The binder covers a patch of the putative pre-16S rRNA nuclease from Helicobacter sp. 15-1451 where two strands and their connecting turn lie beside a helix, exposing nonpolar side chains ringed by charged ones.

Target sequence: MTQHIVAFDLGLKRIGVAFCYQNICVPLEPILRINRHQAAQECRKVLEQKKAELLVLGISLDSSSTDENQRRCEHFVSLLKISIPVVYVDEWGSSKEVAVGFKDKRDGKLDSLAALVILERFLLNHTKI

The starting design, a 63-residue helical minibinder: QEETYDDVIDIIIKIYEQAKSKKQKEEIRKLARALAIVALINDLEPGDYKALLDFLKNMIKKQ

The predicted pose of the binder on its target:
Amino acid sequence: MTQHIVAFDLGLKRIGVAFCYQNICVPLEPILRINRHQAAQECRKVLEQKKAELLVLGISLDSSSTDENQRRCEHFVSLLKISIPVVYVDEWGSSKEVAVGFKDKRDGKLDSLAALVILERFLLNHTKI
Amino acid sequence: QEETYDDVIDIIIKIYEQAKSKKQKEEIRKLARALAIVALINDLEPGDYKALLDFLKNMIKKQ
Repeated sequence: MTQHIVAFDLGLKRIGVAFCYQNICVPLEPILRINRHQAAQECRKVLEQKKAELLVLGISLDSSSTDENQRRCEHFVSLLKISIPVVYVDEWGSSKEVAVGFKDKRDGKLDSLAALVILERFLLNHTKI
Repeated sequence: QEETYDDVIDIIIKIYEQAKSKKQKEEIRKLARALAIVALINDLEPGDYKALLDFLKNMIKKQ
């Protein structure tokens, strides 16, 4: 039974992070991208620390580059070197809802709120995991 | 040893696990989400996390 779920909202400079244990979903501290290997290592540490059984991955897509962004996300997942299932979620619109309510300090915290929304929508669209 | 945001998340999960009724679990779930968002956004200092953790630990003992 899937009890531990982590979500990442993959941005170019920041990665939002959220975590769900059973039905409790909370944001986690964001990950700032210095380079792709550092970012993958920090994401892997979160997955290990939270004993993730499923990864939900949101992609912030603009309309002009969807295929390229998907390939970049798949490459990032390959750097994670994980064996758990990965589900990709199109998050166009959800990140903008979160940003309206808070001032963006560019510290990644709004990205973690977006990851929370991604995770909560995933759970609503999939019955019990 | 400095208290962190992760320590707050861990104890909130413990409170949720100890709740006896579905109604209490649902109330804790909603409060946990709101508390975690506020704590993350406000950049709390280690002393604030300690005070919050002490309060939450006392709630566990009263259950």

Every structure and outcome here is computed by a model, and none is measured in an experiment.

The binder's first helix lays Tyr5, Ile9, Ile13, Tyr16 and Glu17 along the target's stretch from Phe19 to Leu28. Its second helix bridges that stretch and the target helix bearing Lys109, Leu113, Leu116 and Glu120. Each step is compared with the working design, the best so far, and its substitutions carry forward only if they improve on it.

Step 1 makes D10Y and D43Q. Binder Asp10 grazes target Lys50, while Asp43, in a loop, forms a salt bridge with target Lys109. The pair is predicted to diminish binding. Tyr10 remains peripheral, Gln43 loses the bridge, and binder Tyr5 and Glu17 lose packing, so the cost may be spread across the interface.

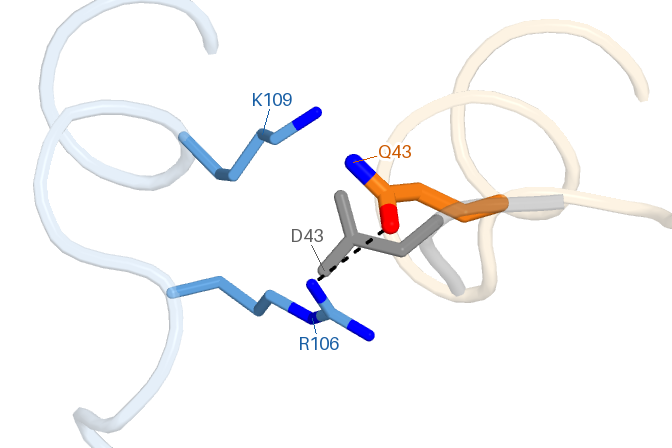
D43Q beside target Arg106 and Lys109, with the old side chain gray, the new one orange and target residues blue. Only one of the repeated predictions is pictured each time, with dashes for its possible hydrogen bonds; the text follows the consensus of the predictions, so the two can differ.

Step 2 combines D6Q, R33I and L40D. Asp6 brushes target Lys50, Arg33 meets target Leu116 and pairs with Glu120, and Leu40 nestles among target Pro27, Leu28, Glu29 and Lys109. The result is computed to be strongly unfavorable, with no reliable placement of the binder. Burying a carboxylate and removing a salt bridge are both plausible causes.

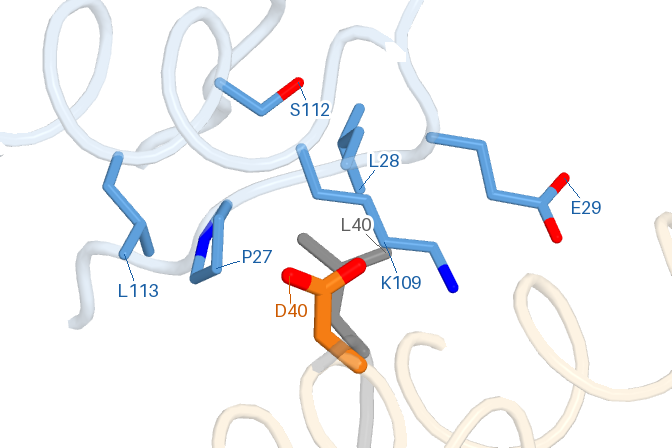
L40D, overlaid on the earlier pose, among target Pro27, Leu28, Glu29 and Lys109.

Step 3 brings I9M, E17P and A32L, at positions touching target Val26, Tyr21 and Ile24 respectively. Predicted binding diminishes. Met9 keeps its contact, but Pro17 loses the hydrogen bond to Tyr21 and Leu32 only skims Ile24. Proline, lacking an amide hydrogen, may also disturb the first helix.

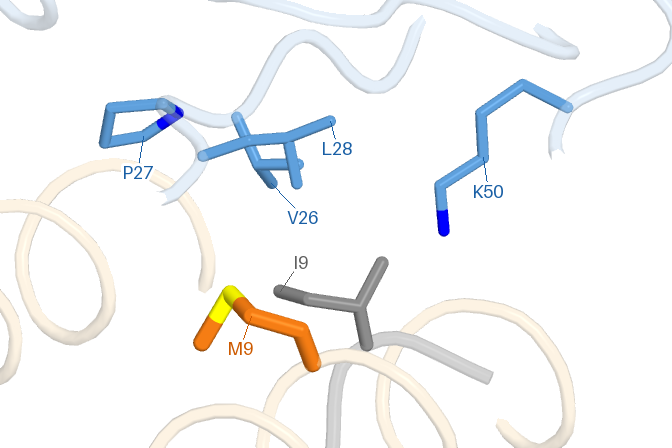
I9M near target Val26, Pro27 and Leu28.

Step 4 makes R29S and I41V in the second helix, where Arg29 lies against target Asn23 and Ile24, and Ile41 against target Leu113. This is predicted to boost binding and becomes the working design. Ser29 still touches Ile24, Val41 meets target Phe102, and binder Tyr16 gains a hydrogen bond to target Gln22. Smaller side chains may let the helix settle differently, though neither substitution is tested alone.

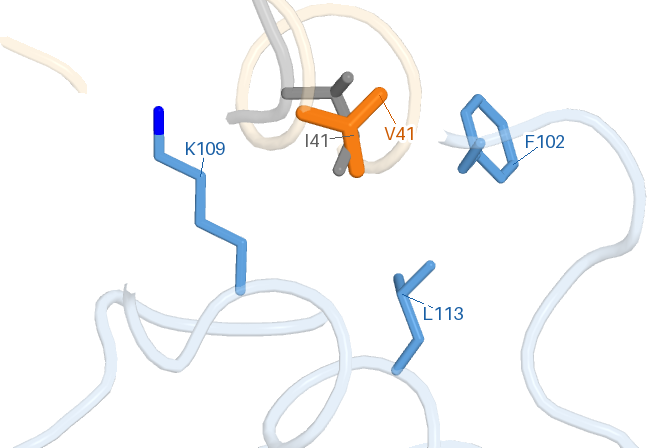
I41V with target Phe102, Lys109 and Leu113.

Step 5 tries D6E, I37V and L40F. Asp6 sits near the like-charged target Glu29, Ile37 touches target Pro27, Phe102, Leu113 and Leu116, and Leu40 occupies its niche by target Lys109. Predicted binding is essentially unchanged. Glu6 pairs with target Lys50 and Phe40 reaches target Ser112, but Val37 gives up Phe102 and Leu116, and binder Tyr5 loses packing. Gains and losses may cancel.

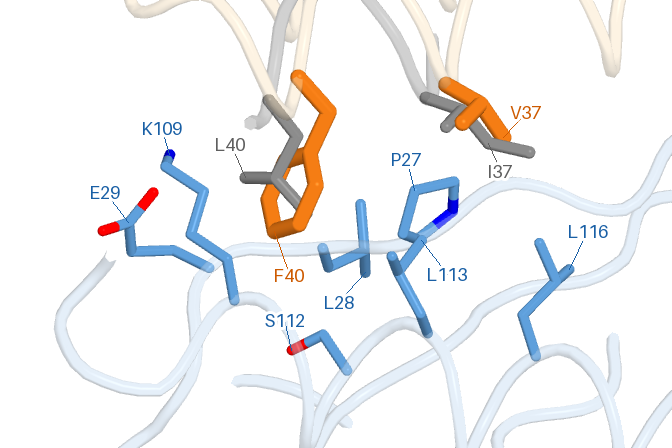
L40F and I37V near target Pro27, Ser112, Leu113 and Leu116.

Step 6 introduces A32E and N42L. Ala32 lightly contacts target Ile24 and Val26, and loop residue Asn42 has no steady partner. The model predicts sharply diminished binding and finds no dependable bound arrangement. A charge crowded against nonpolar side chains is a likely reason, although the loop substitution could contribute.

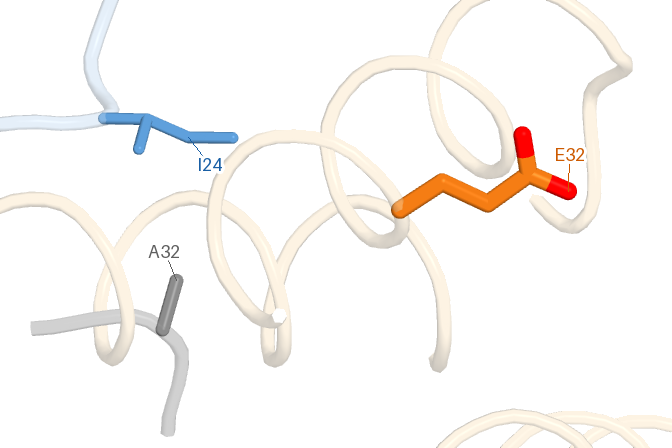
A32E, overlaid on the earlier pose, beside target Ile24.

Step 7 pairs E17D with I37V. Glu17 hydrogen-bonds to target Tyr21, and Ile37 spans the nonpolar patch from target Pro27 to Leu116. The computed effect is neutral. Asp17 preserves the bond, while Val37 retains only target Pro27 and Leu113, suggesting that both positions tolerate some shortening.

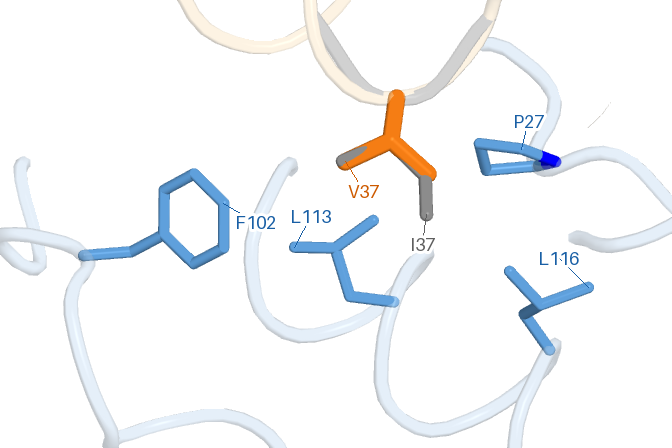
I37V with target Pro27, Phe102, Leu113 and Leu116.

Step 8 joins E17D to A32G and K61A. Glu17 bonds to target Tyr21, Ala32 grazes target Ile24 and Val26, and Lys61, in the third helix, makes no lasting contact. The set is computed to be favorable, and all three enter the working design. Their own contacts scarcely change, but binder Ile13 gains target Ile24, and binder Tyr16 moves its hydrogen bond from target Gln22 to the Asn23 backbone. A closer fit around the turn may explain the gain, which belongs to the set as a whole.

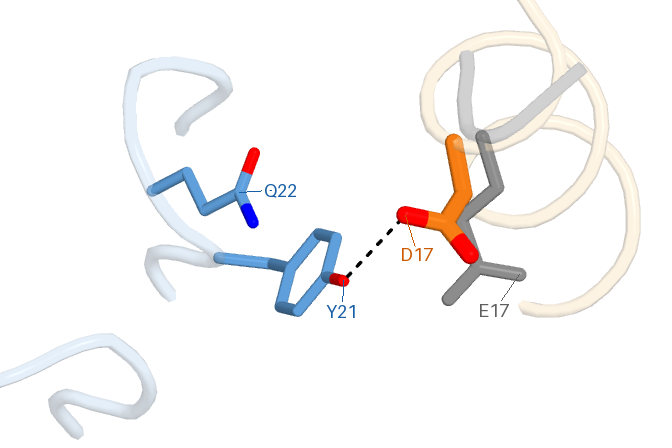
E17D beside target Tyr21 and Gln22.

Step 9 makes I28V, I37V and L40F. Binder Ile28 skims target Ile24, while Ile37 and Leu40 flank target Pro27. These are predicted to diminish binding. Val28 stays marginal, Val37 loses target Leu116, and Phe40 trades target Glu29 for Leu28 and Ser112. Binder Tyr5 loses both Leu28 and Glu29, so the new ring may be displacing a neighbor.

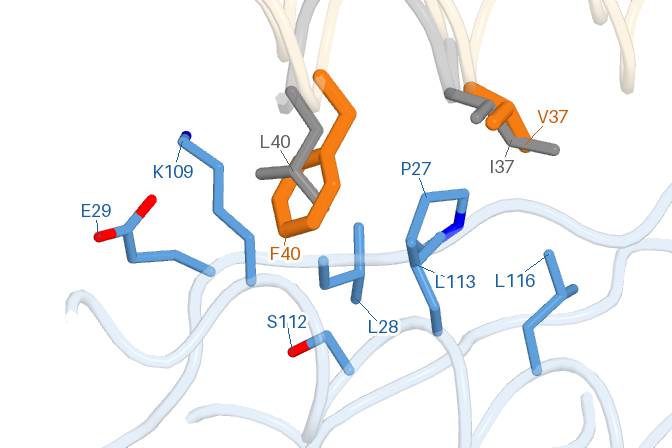
L40F and I37V among target Pro27, Leu28, Glu29 and Leu116.

Step 10 couples Y16F with L40F. Tyr16 covers the target's turn and bonds to its Asn23 backbone, and Leu40 touches target Pro27, Glu29 and Lys109. The computed effect is unfavorable. Phe16 keeps the packing but lacks the hydroxyl for that bond. Phe40 again takes up target Leu28 as binder Tyr5 and Ile9 lose contacts, so either substitution could be responsible.

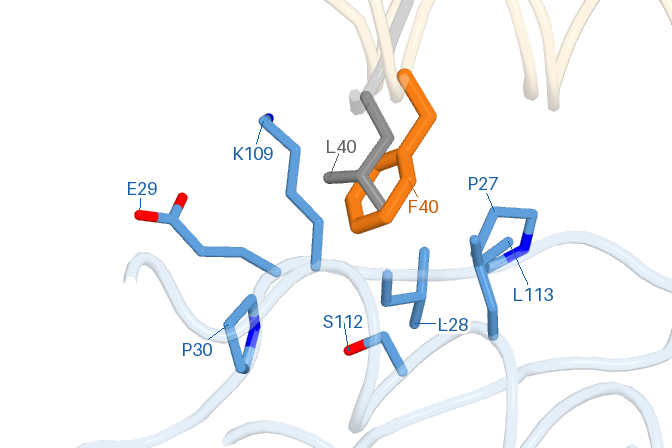
L40F near target Pro27, Leu28, Lys109 and Ser112.

Step 11 tests S29R with L40F. Ser29 bonds to the target's Asn23 backbone and touches Ile24, while Leu40 rests by target Pro27. Binding is predicted to diminish. Arg29 lies on the turn without that bond, and Phe40 broadens its contacts while binder Tyr5 and Ile9 lose some of theirs. More contact at one position apparently need not improve the whole.

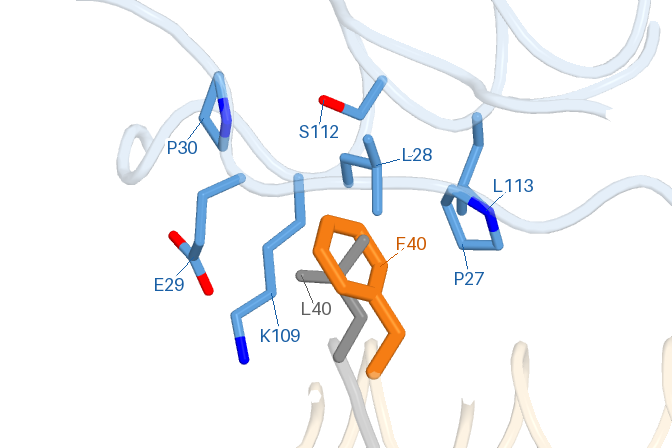
L40F with target Leu28, Glu29, Lys109 and Ser112.

Step 12 combines S29R with A36S. Ser29 holds the target's turn, and Ala36 sits on target Val26 and Pro27. The prediction hardly moves. Ser36 keeps the same partners and Arg29 still covers the turn, though binder positions 16 and 29 both lose their bonds to target Asn23. Those bonds seem dispensable here.

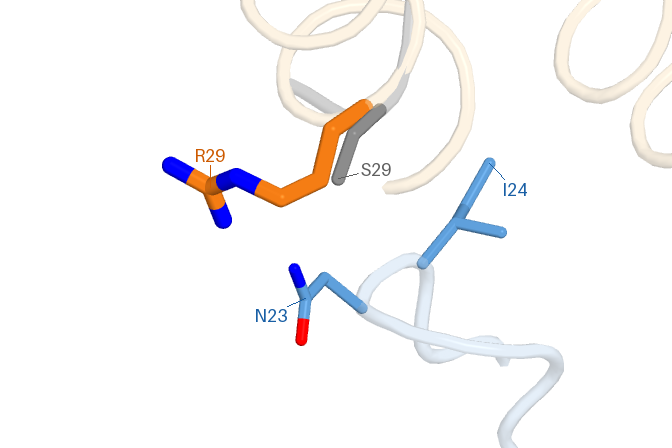
S29R beside target Asn23 and Ile24.

Step 13 makes I37F, L40F and D43Q. Ile37 and Leu40 link target Pro27 to the target helix, and Asp43 now pairs with target Lys105 and Lys109. The combination is computed to be highly unfavorable. Phe37 retains only target Leu113, Phe40 spreads onto that same residue, and Gln43 forms neither salt bridge. Two rings a helical turn apart may be too bulky for this surface.

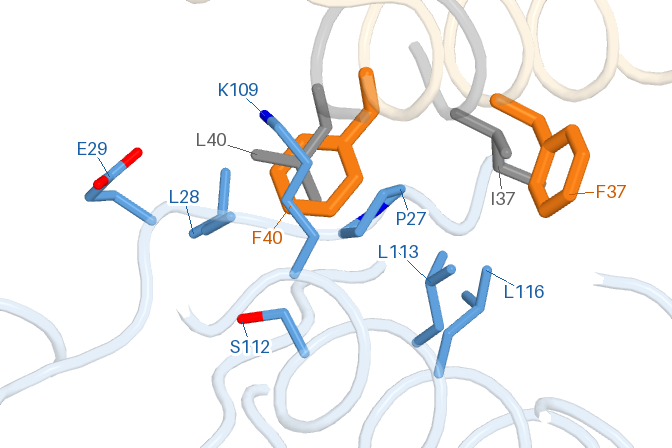
L40F and I37F near target Pro27, Lys109, Leu113 and Leu116.

Step 14 applies Y16F, I37V and D43S, to residues whose target partners include Asn23, Leu116 and the Lys105 and Lys109 pair, respectively. Predicted binding diminishes greatly. Phe16 stays on the turn without its hydrogen bond, Val37 falls short of Leu116, and Ser43 merely brushes Lys109. Losses tolerated in other settings may add up.

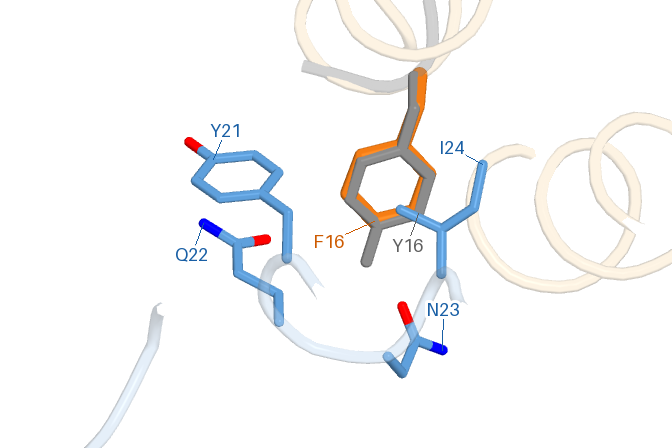
Y16F with target Tyr21, Gln22, Asn23 and Ile24.

Step 15 brings D6E, L40F and N58E. Asp6 and Leu40 both neighbor target Glu29, and Asn58 has no steady target contact. The outcome is computed to be unfavorable. Glu6 gains a salt bridge to target Lys50 as binder Asp10 loses its own, and Glu58 stays unengaged. Phe40 reaches target Leu28, plausibly again at the expense of binder Tyr5 and Ile9.

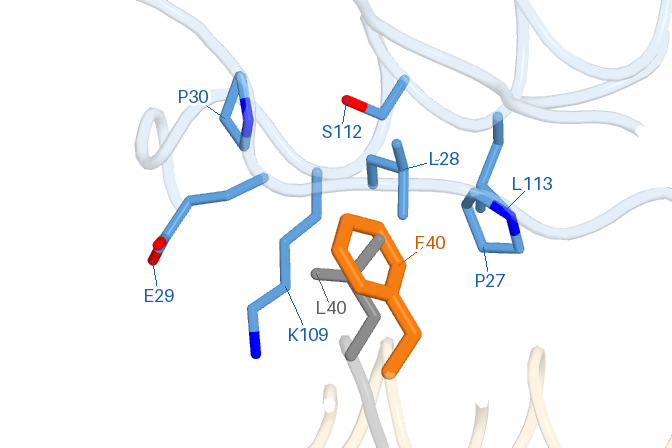
L40F among target Pro27, Leu28, Glu29 and Ser112.

Step 16 makes S29R and D43G. Ser29 bonds to target Asn23, and Asp43 bridges target Lys105 and Lys109 near the acidic Asp107. Predicted binding stays about level. Arg29 packs without the hydrogen bond, and Gly43 has no stable contact. The contacts do not readily explain this tolerance, though relief of repulsion from Asp107 or added loop flexibility might compensate.

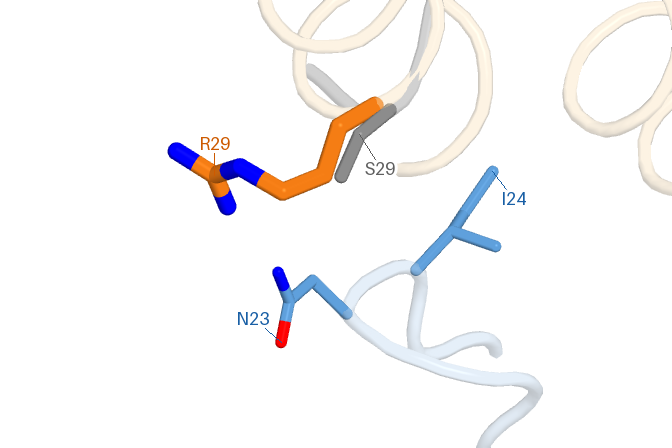
S29R at the target's Asn23 and Ile24.

Step 17 introduces I12T, D17K and S29D. Ile12 grazes target Ile24, while Asp17 and Ser29 hydrogen-bond to target Tyr21 and Asn23. The set is predicted to diminish binding severely. Thr12 remains marginal, Lys17 touches Tyr21 without bonding, Asp29 only skims the turn, and binder Ile13 loses Ile24. The altered charges probably suit this partly nonpolar region poorly.

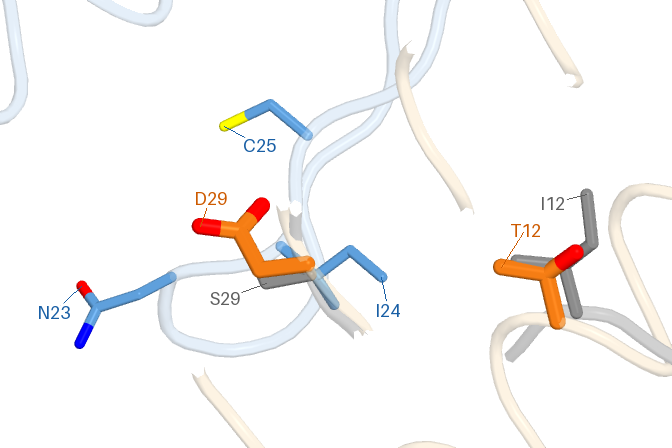
S29D and I12T near target Asn23, Ile24 and Cys25.

Step 18 tries Y16R, S29D and I37V. Tyr16 lies across target Tyr21, Gln22 and Ile24, both it and Ser29 bond to target Asn23, and Ile37 reaches target Leu116. The model rates the change unfavorable. Arg16 makes only a hydrogen bond to Gln22, Asp29 packs without bonding, and Val37 loses Leu116. Removing the aromatic cover from the turn is a likely contributor.

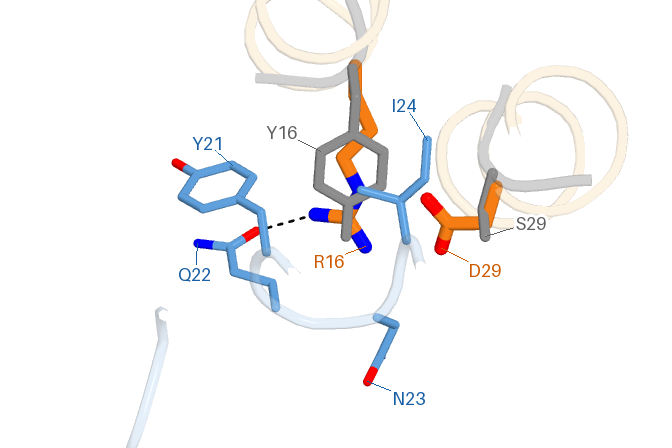
Y16R and S29D with target Tyr21, Gln22, Asn23 and Ile24.

Step 19 combines Y16F, S29R and L40F. Tyr16 and Ser29 share the target's Asn23 backbone, and Leu40 meets target Pro27, Glu29 and Lys109. Binding is again predicted to diminish. Both bonds to Asn23 disappear, and Phe40 shifts onto target Leu28 while binder Tyr5 and Ile9 lose packing, consistent with the crowding suspected earlier.

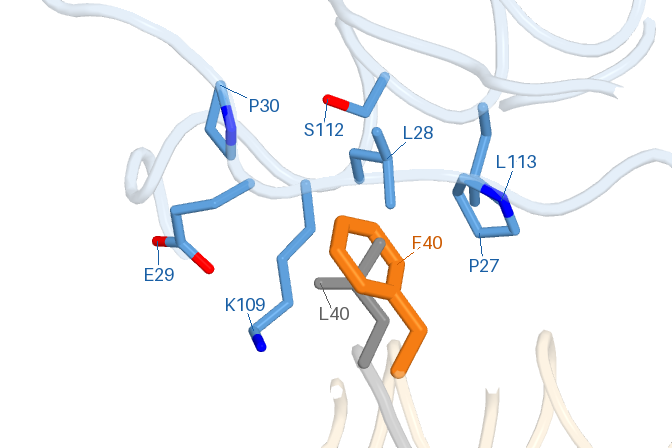
L40F beside target Pro27, Leu28, Glu29 and Lys109.

The best design overall is the working design from step 8, carrying E17D, R29S, A32G, I41V and K61A. It is predicted to bind far better than the start, with a confidently modelled interface.

Final sequence: QEETYDDVIDIIIKIYDQAKSKKQKEEISKLGRALAIVALVNDLEPGDYKALLDFLKNMIAKQ

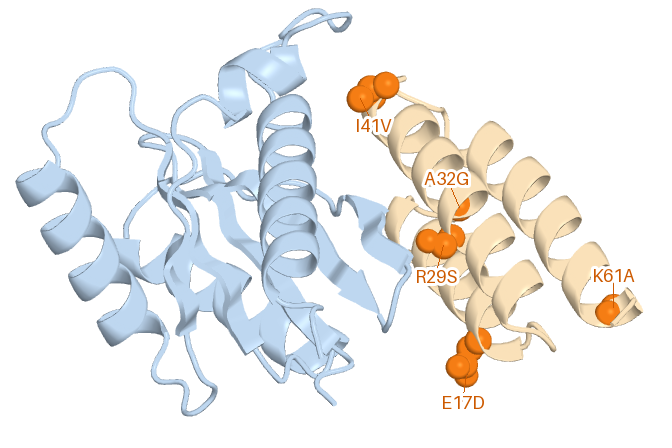
The final complex, with the target pale blue, the binder pale orange and side chains that differ from the start as orange spheres.

Against this target, the predictions favor a nonpolar face of moderate bulk. Binder Tyr5, Ile9 and Ile13 follow the target's strands, while Ala36, Ile37, Leu40 and Val41 cover target Pro27, Phe102, Leu113 and Leu116. Position 37 suits a branched aliphatic residue and position 40 suits leucine, since no variant with phenylalanine there improves on the working design. Around the target's turn, the favored binder has tyrosine at 16, an acidic hydrogen-bond acceptor at 17, serine or arginine at 29 and a very small residue at 32. At the rim, binder Asp10, Arg33 and Asp43 meet opposite charges, although glycine is tolerated at 43 in one combination.

The predictions disfavor designs with acidic residues at binder positions 29, 32 or 40, proline or lysine at 17, aromatic rings at both 37 and 40, or several contacts trimmed at once. Because the substitutions come in groups, each of these position-level preferences remains an inference.